# Shaping a nanobody against a Paenibacillus nucleotidyltransferase family protein

A helical tryptophan is the landmark of a site near the C-terminal end of the target sequence, taken from a Paenibacillus nucleotidyltransferase family protein. A short strand, further helical segments and a loop complete the surface.

Target sequence: MNEHSLSQSLENCICLLTEACPPETLPWMLGGSCGLVLQGVDIDREPRDIDMYADEAEAGLLHRAWGSWSTDKPEWSVTDRYRSLLSHYRHEQVTAELVGSFTVTTPECRYETVIVEGLWPVGPEYTLGRYIIRLMPLAHELVFNLLREREDRTEAIVRVINREPDQHVEAMRAVWNRCRASSRFAERLCSLCPQVMAGVIPSRIDREAEEE

Starting nanobody: QVQLQESGGGLVQAGGSLRLSCAASGSIFGGSYPGWYRQAPGKEREFVAGIRSDGNTNYADSVKGRFTISRDNAKNTVYLQMNSLKPEDTAVYYCAVLVIRGNEEVKFSGGLRMYWGQGTQVTVSS

The predicted pose of the binder on its target:
């Protein structure tokens, strides 16, 4: 039937969270393996958990709205590479993680996620049953998986992006505007998604460049 | 400041070959990603081929096996060898280079620039 569908238990959990707090009311976005599958990315293993993303203020409010399913309190998780405000939810056998104010830092790139003013306008809408949710865009997932060195995920995401690259330019611009990256990282991203990056990186036509 | 000048375009019969060259004026620092793009009438500009500083190449599916990109760092020049040309290859071909501007460190997109040449017409007659 549909090659990029989620299990019924995952869909049920996502629908419950959506009904309790619709994303248009209090912005949150679905990411991770669920978001990849719903966008047609082939991954090795079926999703088992739900990953949700929000800005810090919204994460606190969502935690209260989702209190019926909460298993902990929001707590900062800080490592050399990752910084996020995490909280967890459970429905039957399904675990969901809310990732607030997510930042990834490596020697080549610091990437700060911003939902409301950043990724929300460029994240795809997805209809799940009678509910509409918003997905973390593949541009975000590509940069994140590059920075955590998941080559399997990176290759799969790139294949989907490059089928229709122009559709991913605005999302990649939003992600790139939140990156402080080395030239080596930029070269790598350009080699993976050259059509997208040609639309993202500012260009100069020879006549315009001569004026300066 | 980088300026790019393409050469080698022209009219050729289907099945023929052309070699495009792109010479950079000014200073190109290492870490640049030179490549070729093309734009046919009424179509969006599309990626053709690119070559990384370590020599690794990437090609659009439509040109794999027919086109070869190469780079001569000493001459600040990038080449595109186009064999087995088809009418569908008719387009303006642009050289493009990703360059870090000046001596500044890379930061939120502002330190990076794509430089484009003026383009060279390639016309493949049937």
């Amino acid at each position: 039937m549909n090659e990029h569908s989620l299990s019924q238990s995952l869909e049920n959990c996502i629908c419950l969270l959506t009904e309790a707090c619709p994303p248009e009311t209090l912005p949150w976005m679905l990411g991770g393996s669920c978001g990849l599958v719903l966008q047609g990315v082939d991954i090795d293993r079926e999703p088992r958990d739900i990953d949700m993303y929000a800005d810090e203020a919204e994460a606190g409010l969502l935690h209260r709205a989702w209190g019926s399913w909460s298993t902990d309190k929001p707590e900062w998780s800080v490592t050399d590479r990752y910084r996020s405000l995490l909280s967890h939810y459970r429905h039957e056998q399904v675990t969901a993680e809310l990732v607030g104010s997510f930042t990834v830092t490596t020697p080549e790139c610091r990437y700060e996620t911003v939902i409301v003013e950043g990724l929300w306008p460029v994240g795809p809408e997805y209809t799940l049953g009678r509910y509409i949710i918003r997905l973390m865009p593949l541009a975000h997932e590509l940069v994140f998986n590059l920075l955590r060195e998941r080559e399997d995920r990176t290759e799969a995401i790139v294949r989907v992006i490059n089928r229709e690259p122009d559709q991913h330019v605005e999302a990649m611009r939003a992600v790139w505007n939140r990156c402080r990256a080395s030239s080596r990282f930029a070269e790598r991203l350009c080699s993976l998604c050259p059509q997208v990056m040609a639309g993202v990186i500012p260009s100069r036509i020879d006549r315009e460049a001569e004026e300066e | 400041q980088v300026q790019l000048q393409e050469s080698g375009g022209g009219l050729v019969q289907a099945g023929g070959s052309l070699r495009l060259s792109c010479a950079a004026s000014g200073s190109i620092f290492g870490g640049s990603y030179p490549g070729w793009y093309r734009q046919a009438p009424g179509k969006e500009r599309e990626f053709v081929a690119g070559i990384r500083s370590d020599g690794n190449t990437n090609y659009a599916d439509s040109v794999k096996g027919r086109f070869t990109i190469s780079r001569d760092n000493a001459k600040n020049t990038v080449y595109l060898q186009m064999n087995s040309l088809k009418p569908e290859d008719t387009a303006v071909y642009y050289c493009a280079v990703l360059v870090i501007r000046g001596n500044e460190e890379v930061k939120f997109s502002g330190g990076l620039r794509m430089y484009w040449g003026q383009g060279t017409q390639v016309t493949v007659s049937s």

All structures and outcomes here were computed rather than measured, so experiments might show different effects on binding. Residues are numbered sequentially along each chain, without an antibody numbering scheme. Each candidate carried one substitution in the nanobody and was compared with the working design, the best one up to that point.

## CDR3 and CDR2 along the target's helix

Leu98→Arg in CDR3 produced a large predicted loss. The leucine had rested against the target's Cys190 and Ile201, and with arginine the complex could not be modelled reliably. A long, charged side chain was probably a poor match for this nonpolar patch, and leucine stayed.

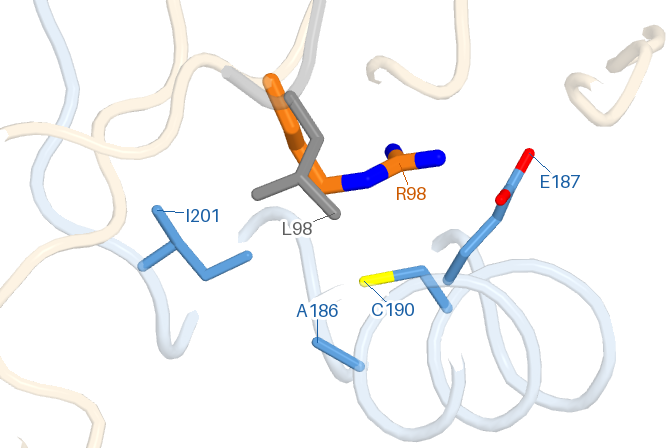
Leu98→Arg near the target's Cys190 and Ile201, with the old side chain in gray, the new one in orange and target residues in blue. Only one of the repeated predictions is pictured each time, with dashes for its possible hydrogen bonds; a bond that most other predictions lack is treated as absent in the text.

Ser53→Thr in CDR2 scored above the starting design. Serine had hydrogen-bonded to the target's Glu187 through both backbone and side chain, and threonine kept that arrangement while also packing against the glutamate. Its extra methyl group seemed to improve the fit without sacrificing the hydroxyl. Although a salt bridge between the binder's Glu105 and the target's Arg180 disappeared, this candidate became the working design.

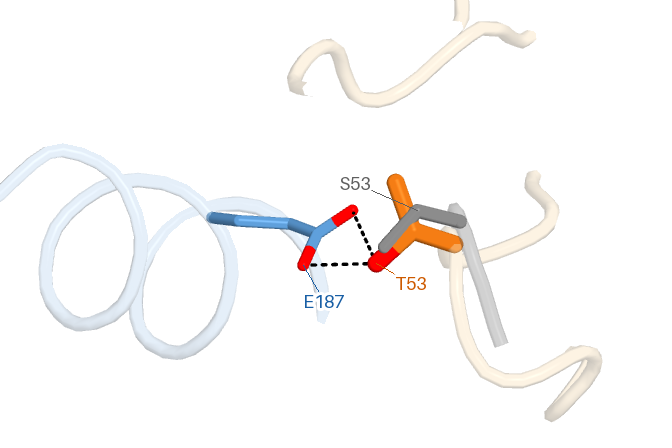
Ser53→Thr beside the target's Glu187.

## CDR3 around the target's Trp176 and Ile201

For Ser109→Pro in CDR3, the predicted effect was strongly negative. Serine had lain against the target's Trp176, whereas the proline candidate had no dependable binding geometry. Proline restricts the backbone and removes its amide hydrogen, either of which might have disturbed the loop.

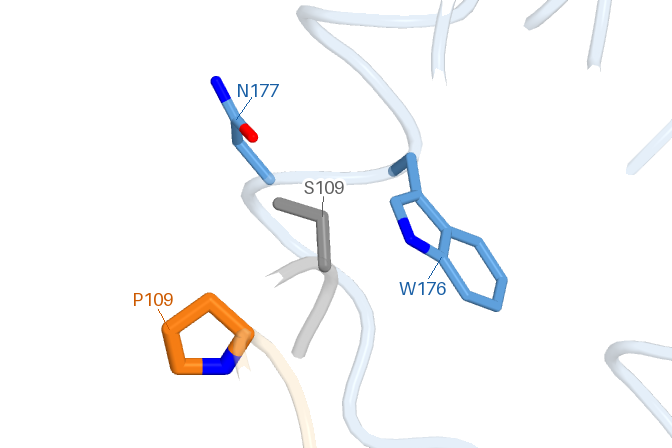
Ser109→Pro with the target's Trp176 and Asn177.

Next door, Phe108→Ile scored below the working design. The phenylalanine had no persistent target contact in that design, while isoleucine settled against the target's Trp176 and Asn177. These new contacts did not explain the loss, and phenylalanine was retained.

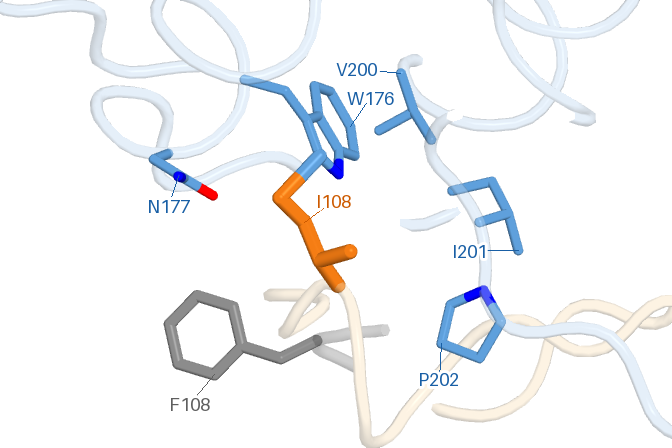
Phe108→Ile near the target's Trp176, Asn177 and Ile201, with the old binder laid onto the new pose.

Leu98→Tyr gave a predicted loss. In the working design, this CDR3 leucine touched the target's Ala186, Cys190 and Ile201. Tyrosine kept Cys190 but exchanged the other nonpolar partners for Glu187. Elsewhere, the binder's Tyr33 and Ser109 lost their packing against the target's Glu187 and Trp176, respectively, while the binder's Met114 gained contact with the target's Ala198 and Ile201. Together with the arginine result, this suggested that the patch suited a compact aliphatic side chain.

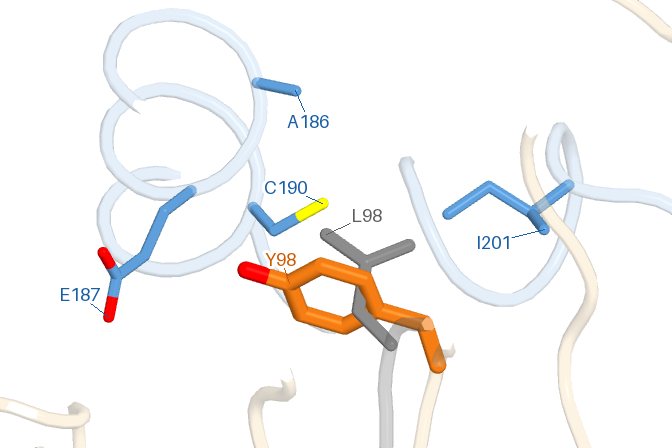
Leu98→Tyr among the target's Ala186, Glu187, Cys190 and Ile201.

Phe108→Ser was expected to reduce affinity. Unlike phenylalanine, serine lay against the target's Trp176 and hydrogen-bonded to its backbone. The binder also gained a backbone hydrogen bond from Val106 to the target's Ala181 and packing from Met114 to the target's Ile201, although its Ser109 lost touch with Trp176. Again, added contacts did not make a better candidate. The phenyl ring may have helped to shape CDR3, and it remained in place.

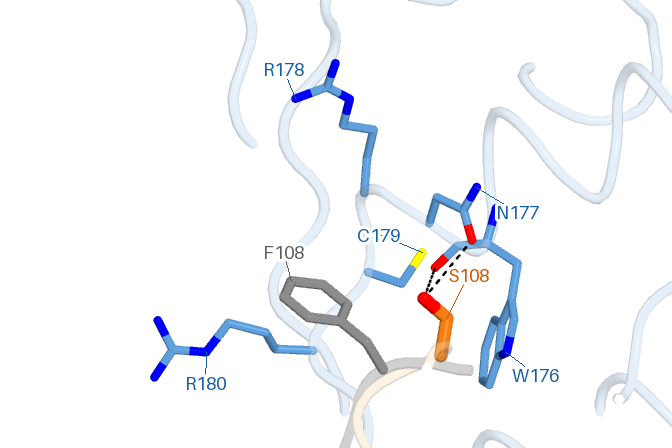
Phe108→Ser alongside the target segment from Trp176 to Arg180.

## CDR2 and CDR3 at the target's Ser191 and Trp176

Asn58→Ala in CDR2 scored far below the working design. The asparagine had formed a hydrogen bond to the backbone of the target's Ser191, which alanine's methyl group cannot do. No trustworthy placement emerged for the candidate, suggesting that the amide helped to position the nanobody.

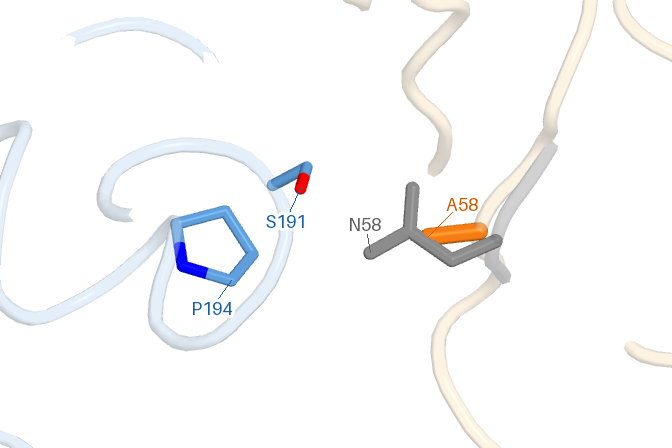
Asn58→Ala near the target's Ser191 and Pro194, with the variant laid onto the earlier design's pose.

Leu112→Asn in CDR3 brought a large predicted loss. Leucine had leaned on the target's Trp176, and the asparagine candidate could not be placed with confidence. Because the side chains are broadly similar in size, the likelier problem was a polar amide where the indole ring favored a hydrocarbon partner. The working design still carried only Ser53→Thr.

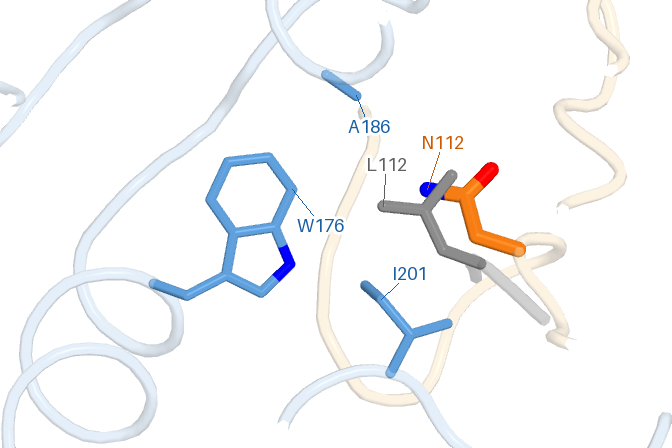
Leu112→Asn with the target's Trp176, Ala186 and Ile201.

## CDR1 facing the target's Glu187

Ser32→Ile in CDR1 was expected to enhance affinity. Serine had only grazed the target's Glu187, whereas isoleucine packed against it. Glutamate is charged at its tip, but its methylene groups offer a surface that a nonpolar side chain can cover, a plausible source of the gain.

The binder's Tyr115 also acquired a hydrogen bond to the target's Arg204. Meanwhile, the binder's Tyr37 lost its bond to the backbone of the target's Pro194, and the binder's Leu112 lost contact with the target's Trp176. Ile32 joined Thr53 in the working design.

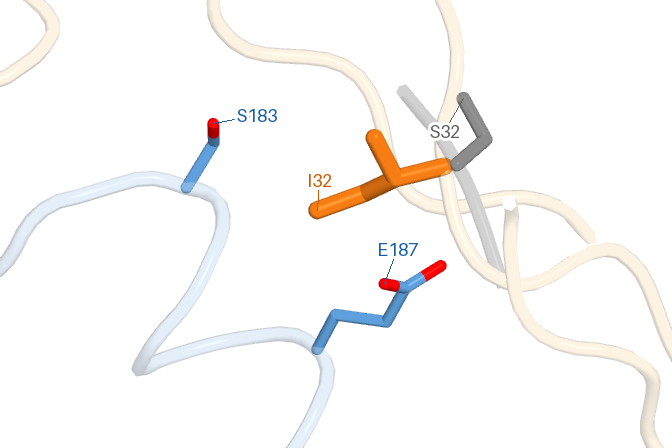
Ser32→Ile beside the target's Ser183 and Glu187.

The predicted effect of Ile32→Asn was strongly negative. Isoleucine's packing against the target's Glu187 vanished, and asparagine found no lasting partner, although the binder's Ile100 now reached that glutamate. Nonpolar character appeared to matter more here than simply being larger than serine.

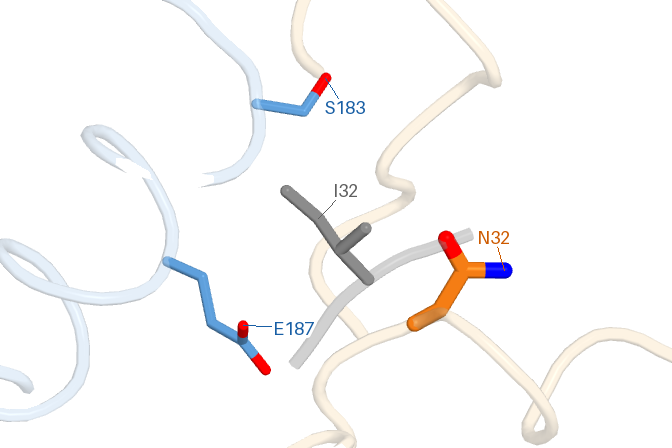
Ile32→Asn with the target's Ser183 and Glu187.

Ile32→Leu scored about level with the working design. Leucine rested on the target's Ser183 instead of Glu187, while the backbone of the binder's Tyr33 gained a hydrogen bond to that glutamate. Either branched hydrocarbon seemed acceptable, and isoleucine was kept.

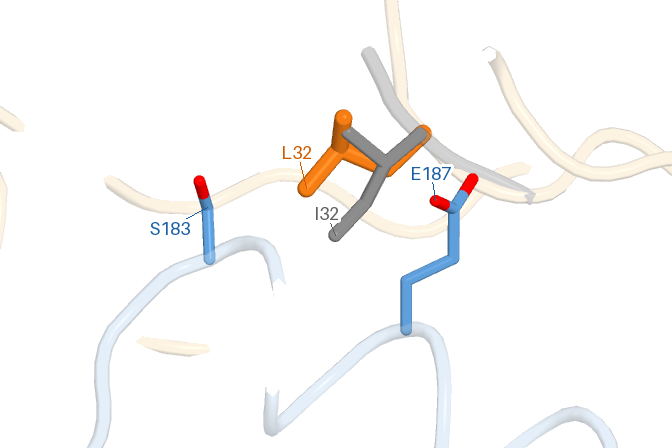
Ile32→Leu near the target's Ser183 and Glu187.

At the neighboring CDR1 position, Tyr33→Arg led to a large predicted loss. Arginine touched the same target residues as tyrosine, namely Glu187, Cys190 and Ser191. The binder's Tyr37 recovered its hydrogen bond to the target's Pro194, and the binder's Tyr115 lost its bond to the target's Arg204. These contacts left the size of the loss unexplained, and the new positive charge formed no salt bridge with the glutamate.

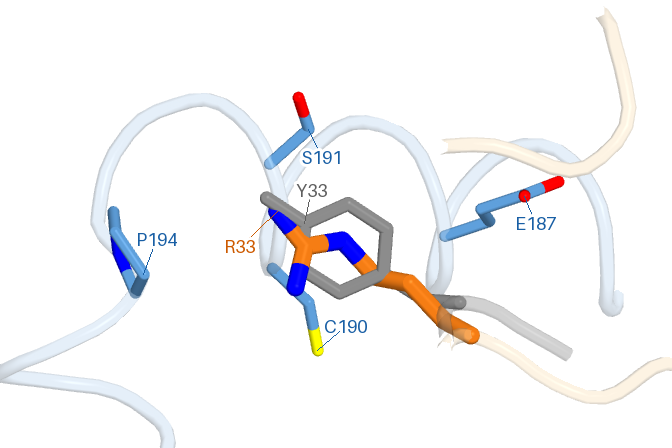
Tyr33→Arg with the target's Glu187, Cys190, Ser191 and Pro194.

Tyr33→Trp yielded a predicted gain and was carried forward. Tryptophan gave up tyrosine's contacts with the target's Glu187, Cys190 and Ser191 without making stable ones of its own. The binder's Leu112 moved from the target's Ile201 back to Trp176, and the binder's Leu98 lost contact with the target's Cys190.

The hydrogen bonds of the binder's Tyr37 and Tyr115 changed just as they had with arginine, so that exchange alone could not account for the gain. An aromatic ring here may have supported the nanobody's own loops, but the contacts offered no clear explanation.

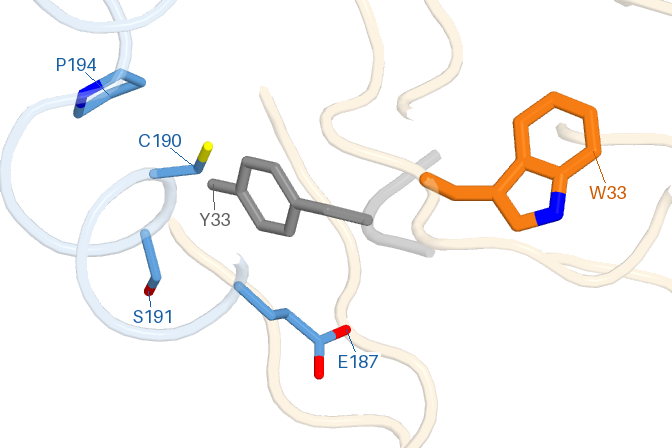
Tyr33→Trp with the target's Glu187, Cys190, Ser191 and Pro194.

## CDR3 and CDR2 at the target's Arg180 and Glu187

Phe108→Ser, now made alongside Ile32 and Trp33, scored below the working design. In this background, phenylalanine lay against the target's Arg180. Serine instead touched the target's Trp176 and hydrogen-bonded to its backbone. The Arg180 contact may have been useful, but it could not be the whole reason, since phenylalanine had also been preferred without it.

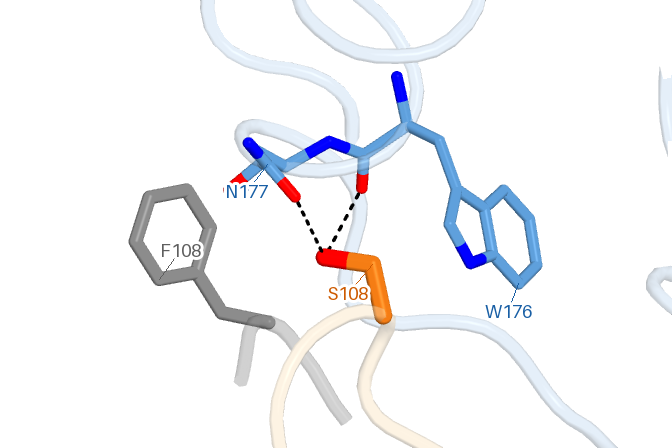
Phe108→Ser near the target's Trp176 and Asn177, with the old binder laid onto the new pose.

Thr53→Ile in CDR2 was expected to reduce affinity sharply. Threonine's hydrogen bonds and packing with the target's Glu187 gave way to a glancing contact. Both side chains branch at the beta carbon, but isoleucine is bulkier and lacks the hydroxyl shared by serine and threonine. That pointed to a need for a small hydrogen-bonding residue, and threonine stayed.

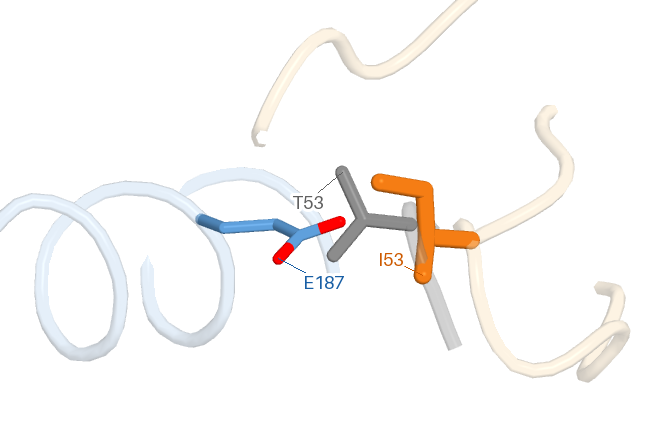
Thr53→Ile beside the target's Glu187.

## The whole interface

The best design combined Ser32→Ile + Tyr33→Trp + Ser53→Thr. It scored far above the starting nanobody, and its interface was predicted with confidence.

Final nanobody: QVQLQESGGGLVQAGGSLRLSCAASGSIFGGIWPGWYRQAPGKEREFVAGIRTDGNTNYADSVKGRFTISRDNAKNTVYLQMNSLKPEDTAVYYCAVLVIRGNEEVKFSGGLRMYWGQGTQVTVSS

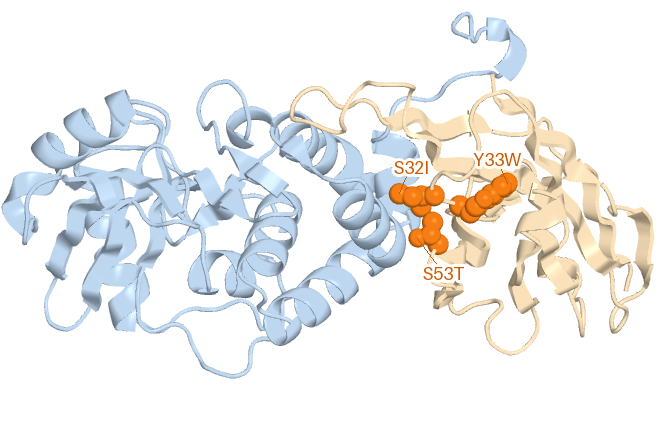
The final complex, with the target in pale blue, the binder in pale orange and the side chains that differ from the start as orange spheres.

Around the target's Glu187, the predictions favored hydrogen bonding combined with nonpolar packing. In the binder, that meant a small hydroxyl side chain at position 53, preferably threonine, and isoleucine or leucine at 32. Position 33 did best with tryptophan, despite its lack of persistent target contact.

The predictions also favored keeping the binder's Asn58 for the backbone of the target's Ser191, leucines at 98 and 112 for the target's Ile201 and Trp176, and phenylalanine at 108. The binder's framework residues Tyr37, Arg45, Phe47 and Trp116 met the target around Pro194, Gln195 and Ala198, while the binder's Met114 paired backbone to backbone with the target's Pro202 and Arg204. Alternatives at the framework positions and Met114 were not tested.

By the same predictions, the choices to avoid in the binder were arginine at 33 or 98, tyrosine at 98, asparagine at 32 or 112, proline at 109, isoleucine or serine at 108, and removal of the hydrogen-bonding groups at 53 or 58.